# Reading a nanobody interface with heat shock protein beta-6

A glutamate stands out on a short loop between two strands, a charged landmark beside a surface rich in serines and aliphatic side chains. It belongs to our target, the sHSP domain of mouse heat shock protein beta-6. The binder is a 123-residue nanobody.

Target sequence: RAPSVALPTAQVSTDSGYFSVLLDVKHFLPEEISVKVVDDHVEVHARHEERPDEHGFIAREFHRRYRLPPGVDPAAVTSALSPEGVLSIQATPASAQAQLPSPPAAK

Starting nanobody: QWQLVESGGGLVQAGGSLRLSCTASGFSISGFLMGWYRQTAGNEREWVAFINNGGNAIYADSVKGRFTISRDNAKNTVYLQMNSLKPEDTAVYYCAAWRLLPVGAPLSTDPYWGQGTPVTVSS

Predicted complex (target, then binder):
Amino acid sequence: RAPSVALPTAQVSTDSGYFSVLLDVKHFLPEEISVKVVDDHVEVHARHEERPDEHGFIAREFHRRYRLPPGVDPAAVTSALSPEGVLSIQATPASAQAQLPSPPAAK
Amino acid sequence: QWQLVESGGGLVQAGGSLRLSCTASGFSISGFLMGWYRQTAGNEREWVAFINNGGNAIYADSVKGRFTISRDNAKNTVYLQMNSLKPEDTAVYYCAAWRLLPVGAPLSTDPYWGQGTPVTVSS
Repeated sequence: RAPSVALPTAQVSTDSGYFSVLLDVKHFLPEEISVKVVDDHVEVHARHEERPDEHGFIAREFHRRYRLPPGVDPAAVTSALSPEGVLSIQATPASAQAQLPSPPAAK
Repeated sequence: QWQLVESGGGLVQAGGSLRLSCTASGFSISGFLMGWYRQTAGNEREWVAFINNGGNAIYADSVKGRFTISRDNAKNTVYLQMNSLKPEDTAVYYCAAWRLLPVGAPLSTDPYWGQGTPVTVSS
């Protein structure tokens, strides 16, 4: 309900098919987070079951939906997650996505 | 070969400023979430700042208001402007990059790391 006061809310850009979000999901493990595109929205769901904390037990659920601007290709949506729980979601033009480098071979 | 190379570290007095640079070679940073970490001896690396390709930036509370992360795609470089430095900012600073993957791929937290650049802030 209240925005995360520790991290800024998403910045959405519509020019040239750009969409960009940084989101704080620090309470969730990667397997507890789901990012998907449904119609013209990016949906972020994160949920963990009840676990102990210093005061008892806590469960958390986070759901946010971002409307994709008309110039943004839903198939071009990408994401990355830092270990600290910073989730980056963005869409770049399809031609720019095709130019992304492959990860290096295991080194 | 892929690499991230940090530069700009050094010795500075408290209250001073430094600008760190991290230049990528072998890939374009435009497909990556970029960040800075720092590490003191005997401790885990701690997060300092992240910046996504759209220009959104976030900072650890300990550096908010003093440090600014930025990127210059033409130079394939990410910067960390560090102002009002304190002795507790003394650390080796590392650049990190996470490849942005299509939605539906497993979320991976394994970054590519730079070599690090030492920063010492004297009192």

All structures and outcomes here express a computational model's judgment, and none is a laboratory measurement. Numbering runs sequentially along each chain, without an antibody scheme, and residues belong to the binder unless identified as the target's.

In the starting model, the landmark, target Glu84, meets framework residues Tyr37 and Trp47. Of the binding loops, CDR2 lies over target Ser20 and Leu22, while CDR3 follows the target from Val77 to Pro83. Each trial modifies the parent sequence, meaning the best design so far, and is compared with it.

## 1. p.Asn52Thr and p.Val103Ala

Combining p.Asn52Thr in CDR2 with p.Val103Ala in CDR3 gives a poorer predicted binder. In the parent sequence, Asn52 hydrogen-bonds to target Ser20 and rests against Leu22. Val103 sits among target Val35, Lys36, Val77 and Thr78, pairing its backbone with that of Val77.

The variant cannot be placed reliably, so its contacts are unknown. Alanine may leave the valine's niche underfilled, but this trial cannot separate the two mutations. Neither is kept.

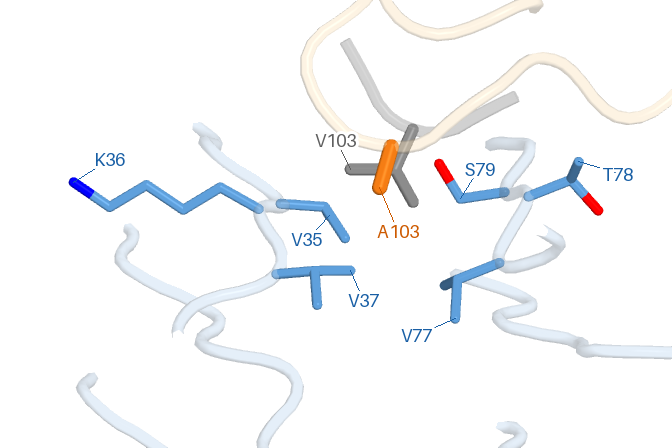
The p.Val103Ala site near target Val35, Lys36, Val77 and Thr78, with the old side chain gray, the new one orange and target residues blue. Dashes in these pictures mark polar contacts in a single prediction; the discussion ignores those that don't recur across predictions.

## 2. p.Asn52Thr and p.Trp98Tyr

Pairing p.Asn52Thr with p.Trp98Tyr in CDR3 leaves predicted binding about the same. Threonine, also a small polar residue, preserves the hydrogen bond to target Ser20 and the contact with Leu22, and reaches target Gln90 too. Tyr98 lies against target Ser82 and Pro83, as tryptophan does. A neutral pair can mean two harmless changes or two that cancel. The parent sequence stands.

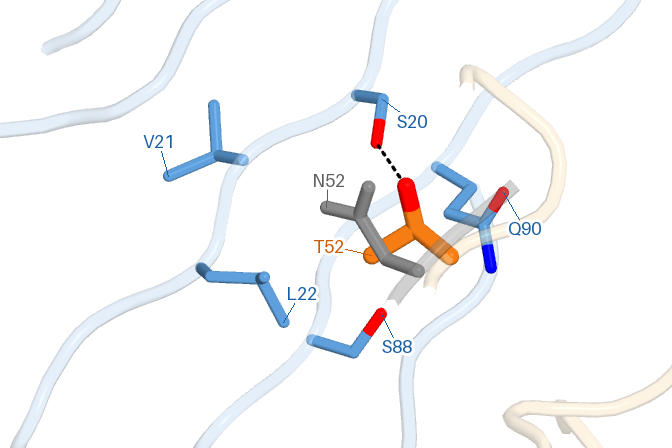
The p.Asn52Thr mutation beside target Ser20, Leu22 and Gln90.

## 3. p.Leu101Asn

In CDR3, p.Leu101Asn causes a large predicted loss. Leu101 makes a main-chain hydrogen bond with the backbone of target Ser79, and the variant has no dependable modelled position on the target. Asparagine has the same backbone groups, so that contact alone does not explain the result. Its polar side chain may favor another loop conformation. Leucine stays.

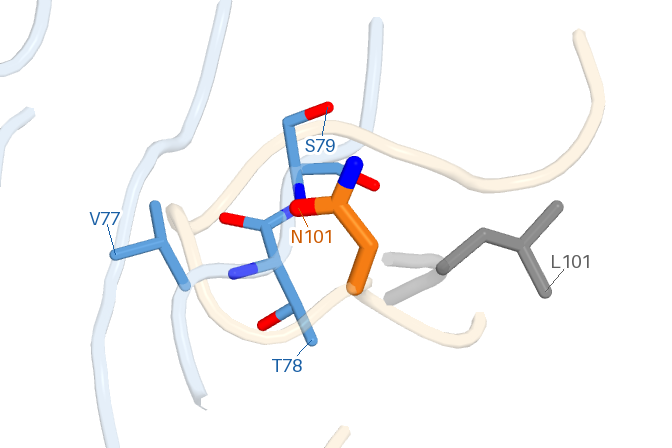
The p.Leu101Asn variant laid onto the earlier design's pose, with target Val77, Thr78 and Ser79.

## 4. p.Leu33Asn and p.Val103Phe

The design carrying p.Leu33Asn in CDR1 and p.Val103Phe is a far poorer predicted binder. Leu33 normally covers target Ala80 and Ser88, while Val103 fits between target Val35 and Val77. No trustworthy arrangement emerges for the variant. Putting an amide on a nonpolar contact could be costly, as could forcing a ring into space suited to valine. Both mutations are dropped.

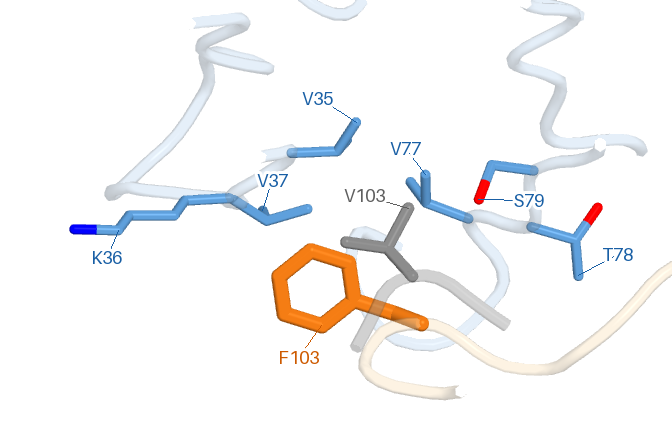
The p.Val103Phe mutation among target Val35, Lys36, Val77 and Thr78.

## 5. p.Phe27Ile

With p.Phe27Ile in CDR1, predicted binding is essentially unchanged. Phe27 leans on Pro101 in the target's C-terminal tail, whereas the shorter isoleucine finds no consistent partner. Aromatic rings often stack well on proline, but this particular contact appears dispensable. The parent sequence retains phenylalanine.

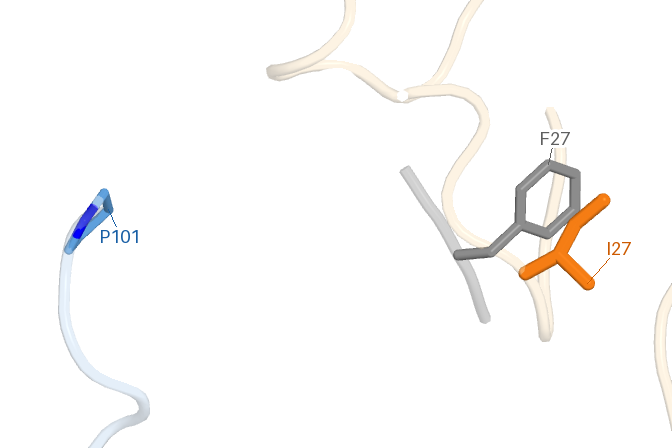
The p.Phe27Ile mutation and target Pro101.

## 6. p.Trp98Tyr

On its own, p.Trp98Tyr brings a predicted gain. Either ring contacts target Ser82 and Pro83, and Thr109 actually loses its contact with that proline, so the contacts offer no clear explanation. Perhaps the smaller ring fits more comfortably beside the target loop.

This result also suggests that p.Asn52Thr offsets the tyrosine's benefit in trial 2. Tyr98 enters the parent sequence.

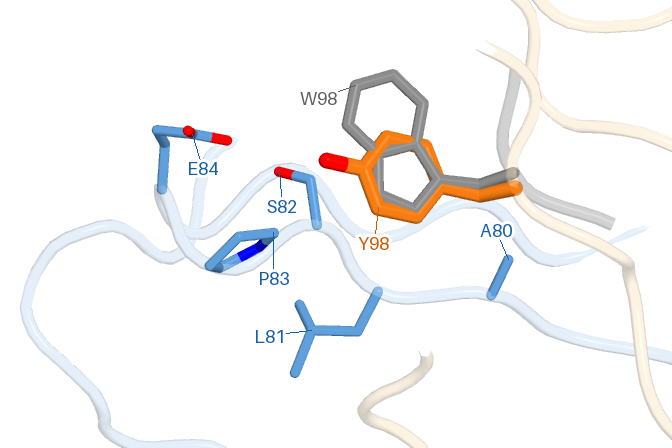
The p.Trp98Tyr mutation next to target Ser82, Pro83 and Glu84.

## 7. p.Phe50Trp

Enlarging a CDR2 ring through p.Phe50Trp makes a poorer predicted binder. Tryptophan keeps phenylalanine's contacts with target Ser82 and Val86, and adds both packing and a hydrogen bond to target Glu84. Thr109 also regains target Pro83.

These additions do not account for a loss. The bulkier ring may introduce strain, and a hydrogen bond to a carboxylate must repay the cost of displacing water. Phe50 remains.

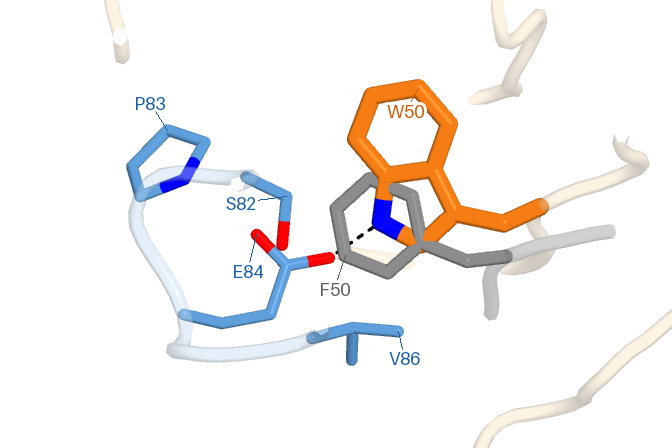
The p.Phe50Trp mutation with target Ser82, Glu84 and Val86.

## 8. p.Asn56Ser

The CDR2 mutation p.Asn56Ser makes no appreciable difference to predicted binding. Asparagine rests on target Gln11 and Leu22, while serine only grazes these and target Ser13 and Ser20. Close packing here seems to contribute little, at least when the replacement is small and polar. The mutation is not carried forward.

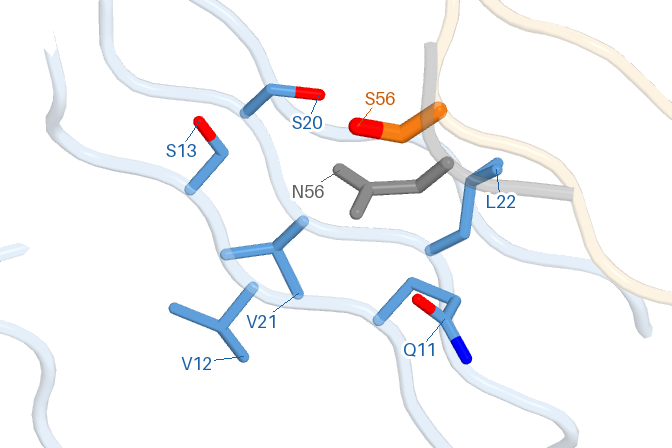
The p.Asn56Ser mutation near target Gln11, Ser13, Ser20 and Leu22.

## 9. p.Leu33Ser

Introducing p.Leu33Ser produces a predicted loss. Leucine's contacts with target Ala80 and Ser88 disappear, leaving serine in faint contact with target Gln90. Because those two target side chains are short, the binder probably needs a sizeable nonpolar group to fill the space above them. Leu33 is retained.

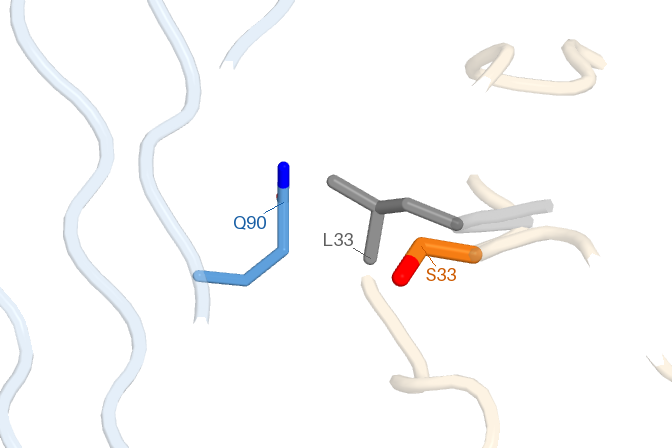
The p.Leu33Ser mutation near target Gln90, with the old binder laid onto the new pose.

## 10. p.Pro111Gly

Near the end of CDR3, p.Pro111Gly yields a better predicted binder. Proline has no persistent target contact, and glycine merely brushes target Ala106. Other residues gain more: Leu100 picks up target Thr78, and Thr109 gains packing against target Ser82 and Pro83.

Proline restricts the backbone and glycine frees it, so the loop plausibly settles more closely along the target. Gly111 joins Tyr98 in the parent sequence.

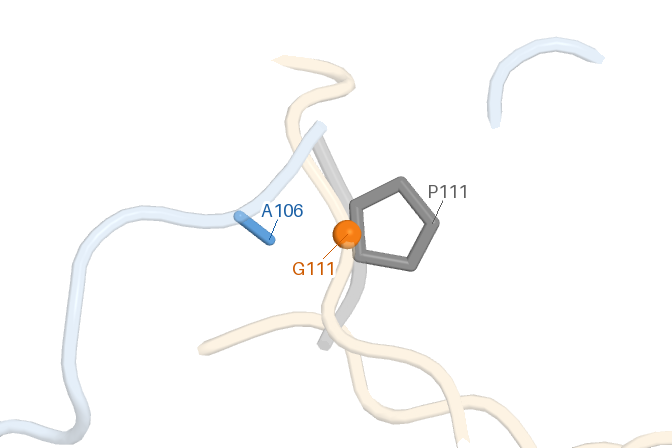
The p.Pro111Gly mutation and target Ala106.

## 11. p.Val103Ser and p.Thr109Asp

Together, the CDR3 mutations p.Val103Ser and p.Thr109Asp lead to a large predicted loss. Ser103 still touches target Val77 and pairs with its backbone, but gives up target Val35, Lys36, Val37 and Thr78. Asp109 holds on to target Pro83 while losing Leu81 and Ser82.

The changes spread. Ile58 leaves target Leu22 and Tyr112 loosens from the target's tail, while new contacts, including a backbone hydrogen bond between Gly104 and target Val35, fail to compensate. Both mutations increase polarity beside hydrophobic target residues, a likely cost, though their shares are unknown. Neither is adopted.

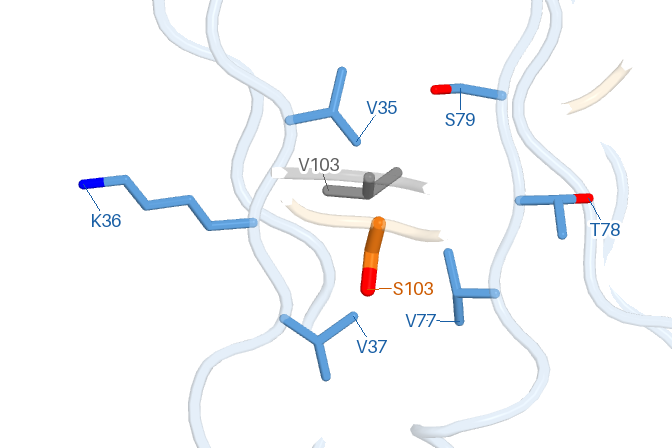
The p.Val103Ser mutation facing target Val35, Lys36, Val37, Val77 and Thr78.

## 12. p.Leu33Arg

With p.Leu33Arg, the nanobody is a much poorer predicted binder. Leucine lies on target Ala80 and Ser88, but the arginine variant gives no credible complex to inspect. A long, charged side chain is probably hard to accommodate there. Taken with the serine result, this points to a need for nonpolar bulk of moderate size, and leucine stays.

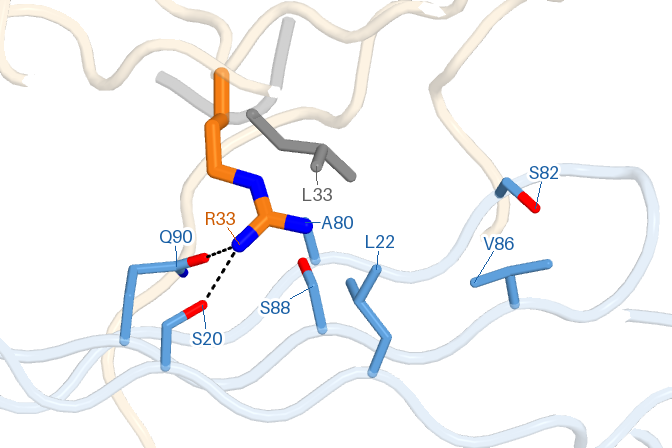
The p.Leu33Arg mutation with target Leu22, Ala80, Val86 and Ser88.

## 13. p.Tyr98Met

Exchanging a ring for a flexible chain, p.Tyr98Met, results in a predicted loss. Methionine still reaches target Ser82 and Pro83, but Leu100 loses target Thr78. Tyrosine has now fared better than both tryptophan and methionine, which suggests that a rigid ring of moderate size best supports this part of CDR3. The parent sequence keeps Tyr98.

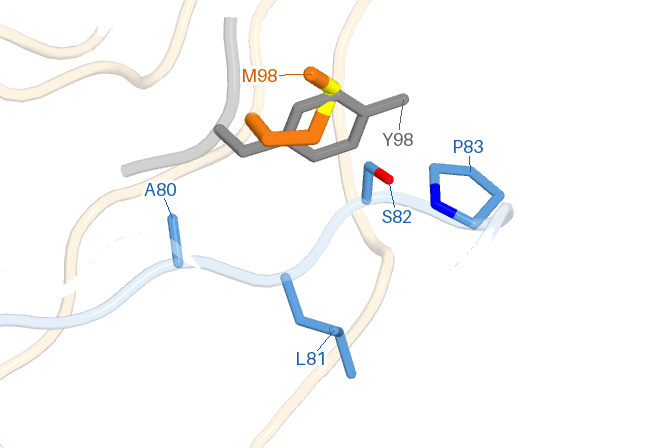
The p.Tyr98Met mutation alongside target Ala80, Leu81, Ser82 and Pro83.

## 14. p.Asn52Asp and p.Leu107Ile

Making p.Asn52Asp in CDR2 and p.Leu107Ile in CDR3 gives a predicted gain. Asp52 preserves the hydrogen bond to target Ser20 but no longer touches Leu22. Ile107 stays on target Leu81 and releases target Ile33.

The added contacts lie elsewhere in CDR2. Asn53 trades its backbone hydrogen bond to target Gln90 for a side-chain bond and packing, and the backbone of Ala57 bonds to target Gln11. Meanwhile Tyr112 loses a hydrogen bond to the backbone of target Pro104. A better seated CDR2 may explain the gain, but neither mutation can be credited alone. Both enter the parent sequence.

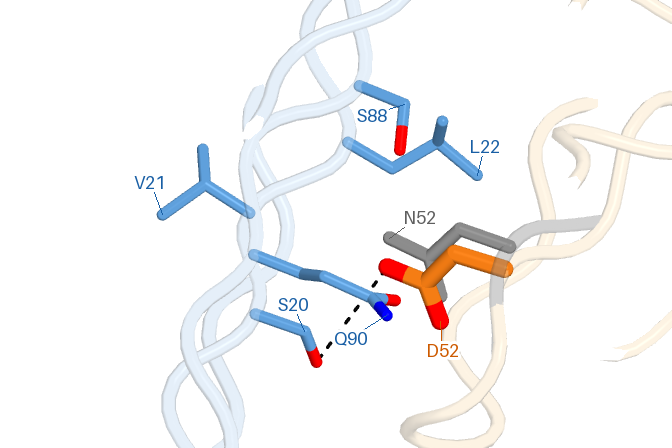
The p.Asn52Asp mutation beside target Ser20, Leu22 and Gln90.

## 15. p.Val103Ser

Tested alone, p.Val103Ser makes a poorer predicted binder. The backbone hydrogen bond with target Val77 survives, but packing against target Val35, Lys36, Val77 and Thr78 is gone. Leu33 also leaves target Ala80, and Asn53 leaves target Gln90, although Ile107 picks up that alanine and Ser108 pairs with the backbone of target Leu81.

Since the main-chain bond persists, the valine side chain itself appears to matter, presumably by filling a hydrophobic niche. Val103 is kept.

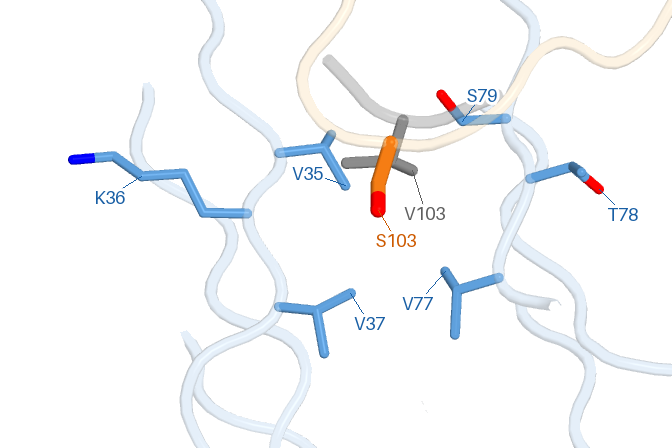
The p.Val103Ser mutation among target Val35, Lys36, Val77 and Thr78.

## 16. p.Gly54Asn and p.Ile58His

The CDR2 pair p.Gly54Asn and p.Ile58His brings a large predicted loss. Gly54 only skims target Ser13 and Ser20, whereas Asn54 meets target Tyr18 and hydrogen-bonds to Thr92. Ile58 covers target Leu22, Asp24 and Val86. Histidine retains only Leu22 of these and bonds to target Gln11 and Ser20.

The whole nanobody shifts, separating Trp47 from target Glu84 and Phe50 from target Ser82, and bringing both rings onto target Leu22. The new hydrogen bonds seem to come at the expense of the overall fit. Either mutation could be responsible, and both are discarded.

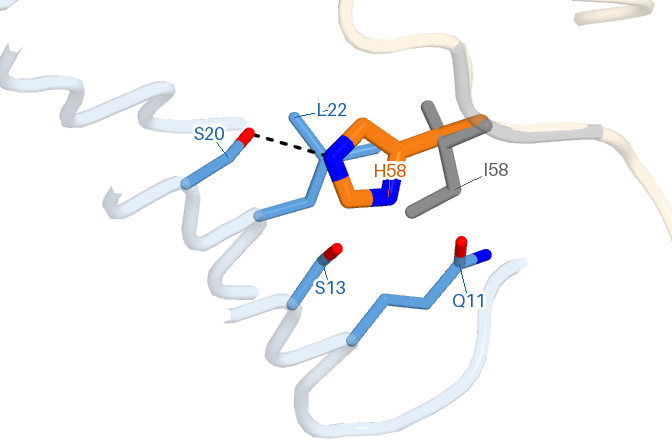
The p.Ile58His mutation near target Gln11, Ser20 and Leu22, with the old binder laid onto the new pose.

## 17. p.Leu101Thr

The p.Leu101Thr variant is a poorer predicted binder. Threonine maintains the backbone pairing with target Ser79, but its surroundings rearrange much as in trial 15. Leu33 loses target Ala80 and Asn53 loses target Gln90, while Leu100, Ile107 and Ser108 gain contacts with target Ser88, Ala80 and Leu81, respectively. Both polar replacements for Leu101 fare worse, so leucine may help shape the loop. It stays in place.

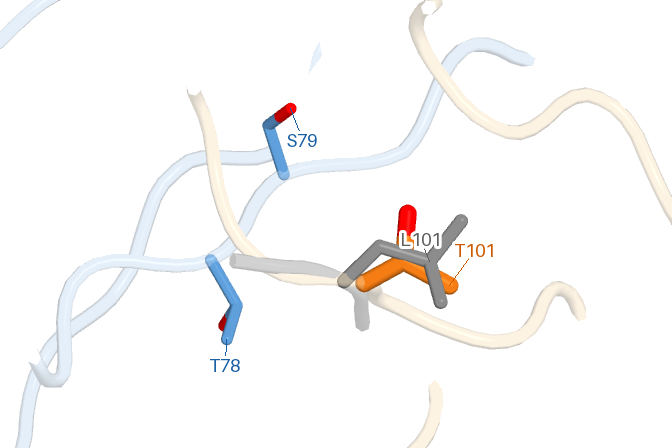
The p.Leu101Thr mutation next to target Thr78 and Ser79.

## What this target wants from a binder

The best design carries p.Asn52Asp, p.Trp98Tyr, p.Leu107Ile and p.Pro111Gly. It is a far better predicted binder than the start, and its interface is modelled with moderate confidence.

Final nanobody: QWQLVESGGGLVQAGGSLRLSCTASGFSISGFLMGWYRQTAGNEREWVAFIDNGGNAIYADSVKGRFTISRDNAKNTVYLQMNSLKPEDTAVYYCAAYRLLPVGAPISTDGYWGQGTPVTVSS

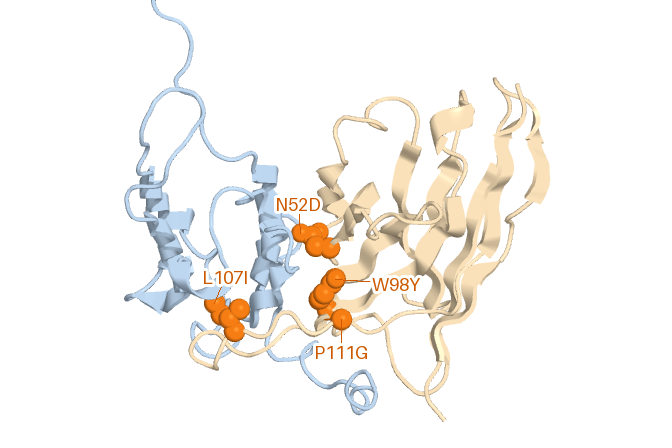
The whole final complex, with the target pale blue, the binder pale orange and side chains that differ from the start as orange spheres.

The predictions favor a CDR3 whose backbone pairs with target Val77 and Ser79, supported by leucine at 101 and a compact, hydrophobic valine at 103. Leu100, Ile107 and Thr109 extend the packing along the target. Tyrosine is the preferred residue tested at 98, and glycine at 111 seems to help indirectly through flexibility.

Outside CDR3, the models favor nonpolar Leu33 over target Ala80 and Ser88, and Phe50 against target Ser82 and Val86. Ile58 covers target Leu22, while Tyr37 and Trp47, never varied, hold target Glu84. Small polar residues at 52 and 53 engage target Ser20 and Gln90, with the evidence for Asp52 tied to Ile107. Positions 27 and 56 tolerate the substitutions tried.

The predictions argue against polar or charged replacements at 33, 101 and 103, a larger ring at 50 and a flexible chain at 98. Asn54, His58 and Asp109 are suspect, though each is seen only in a pair. On this surface, extra hydrogen bonds do not by themselves improve predicted binding, and the favored designs preserve the central hydrophobic packing and the backbone pairing together.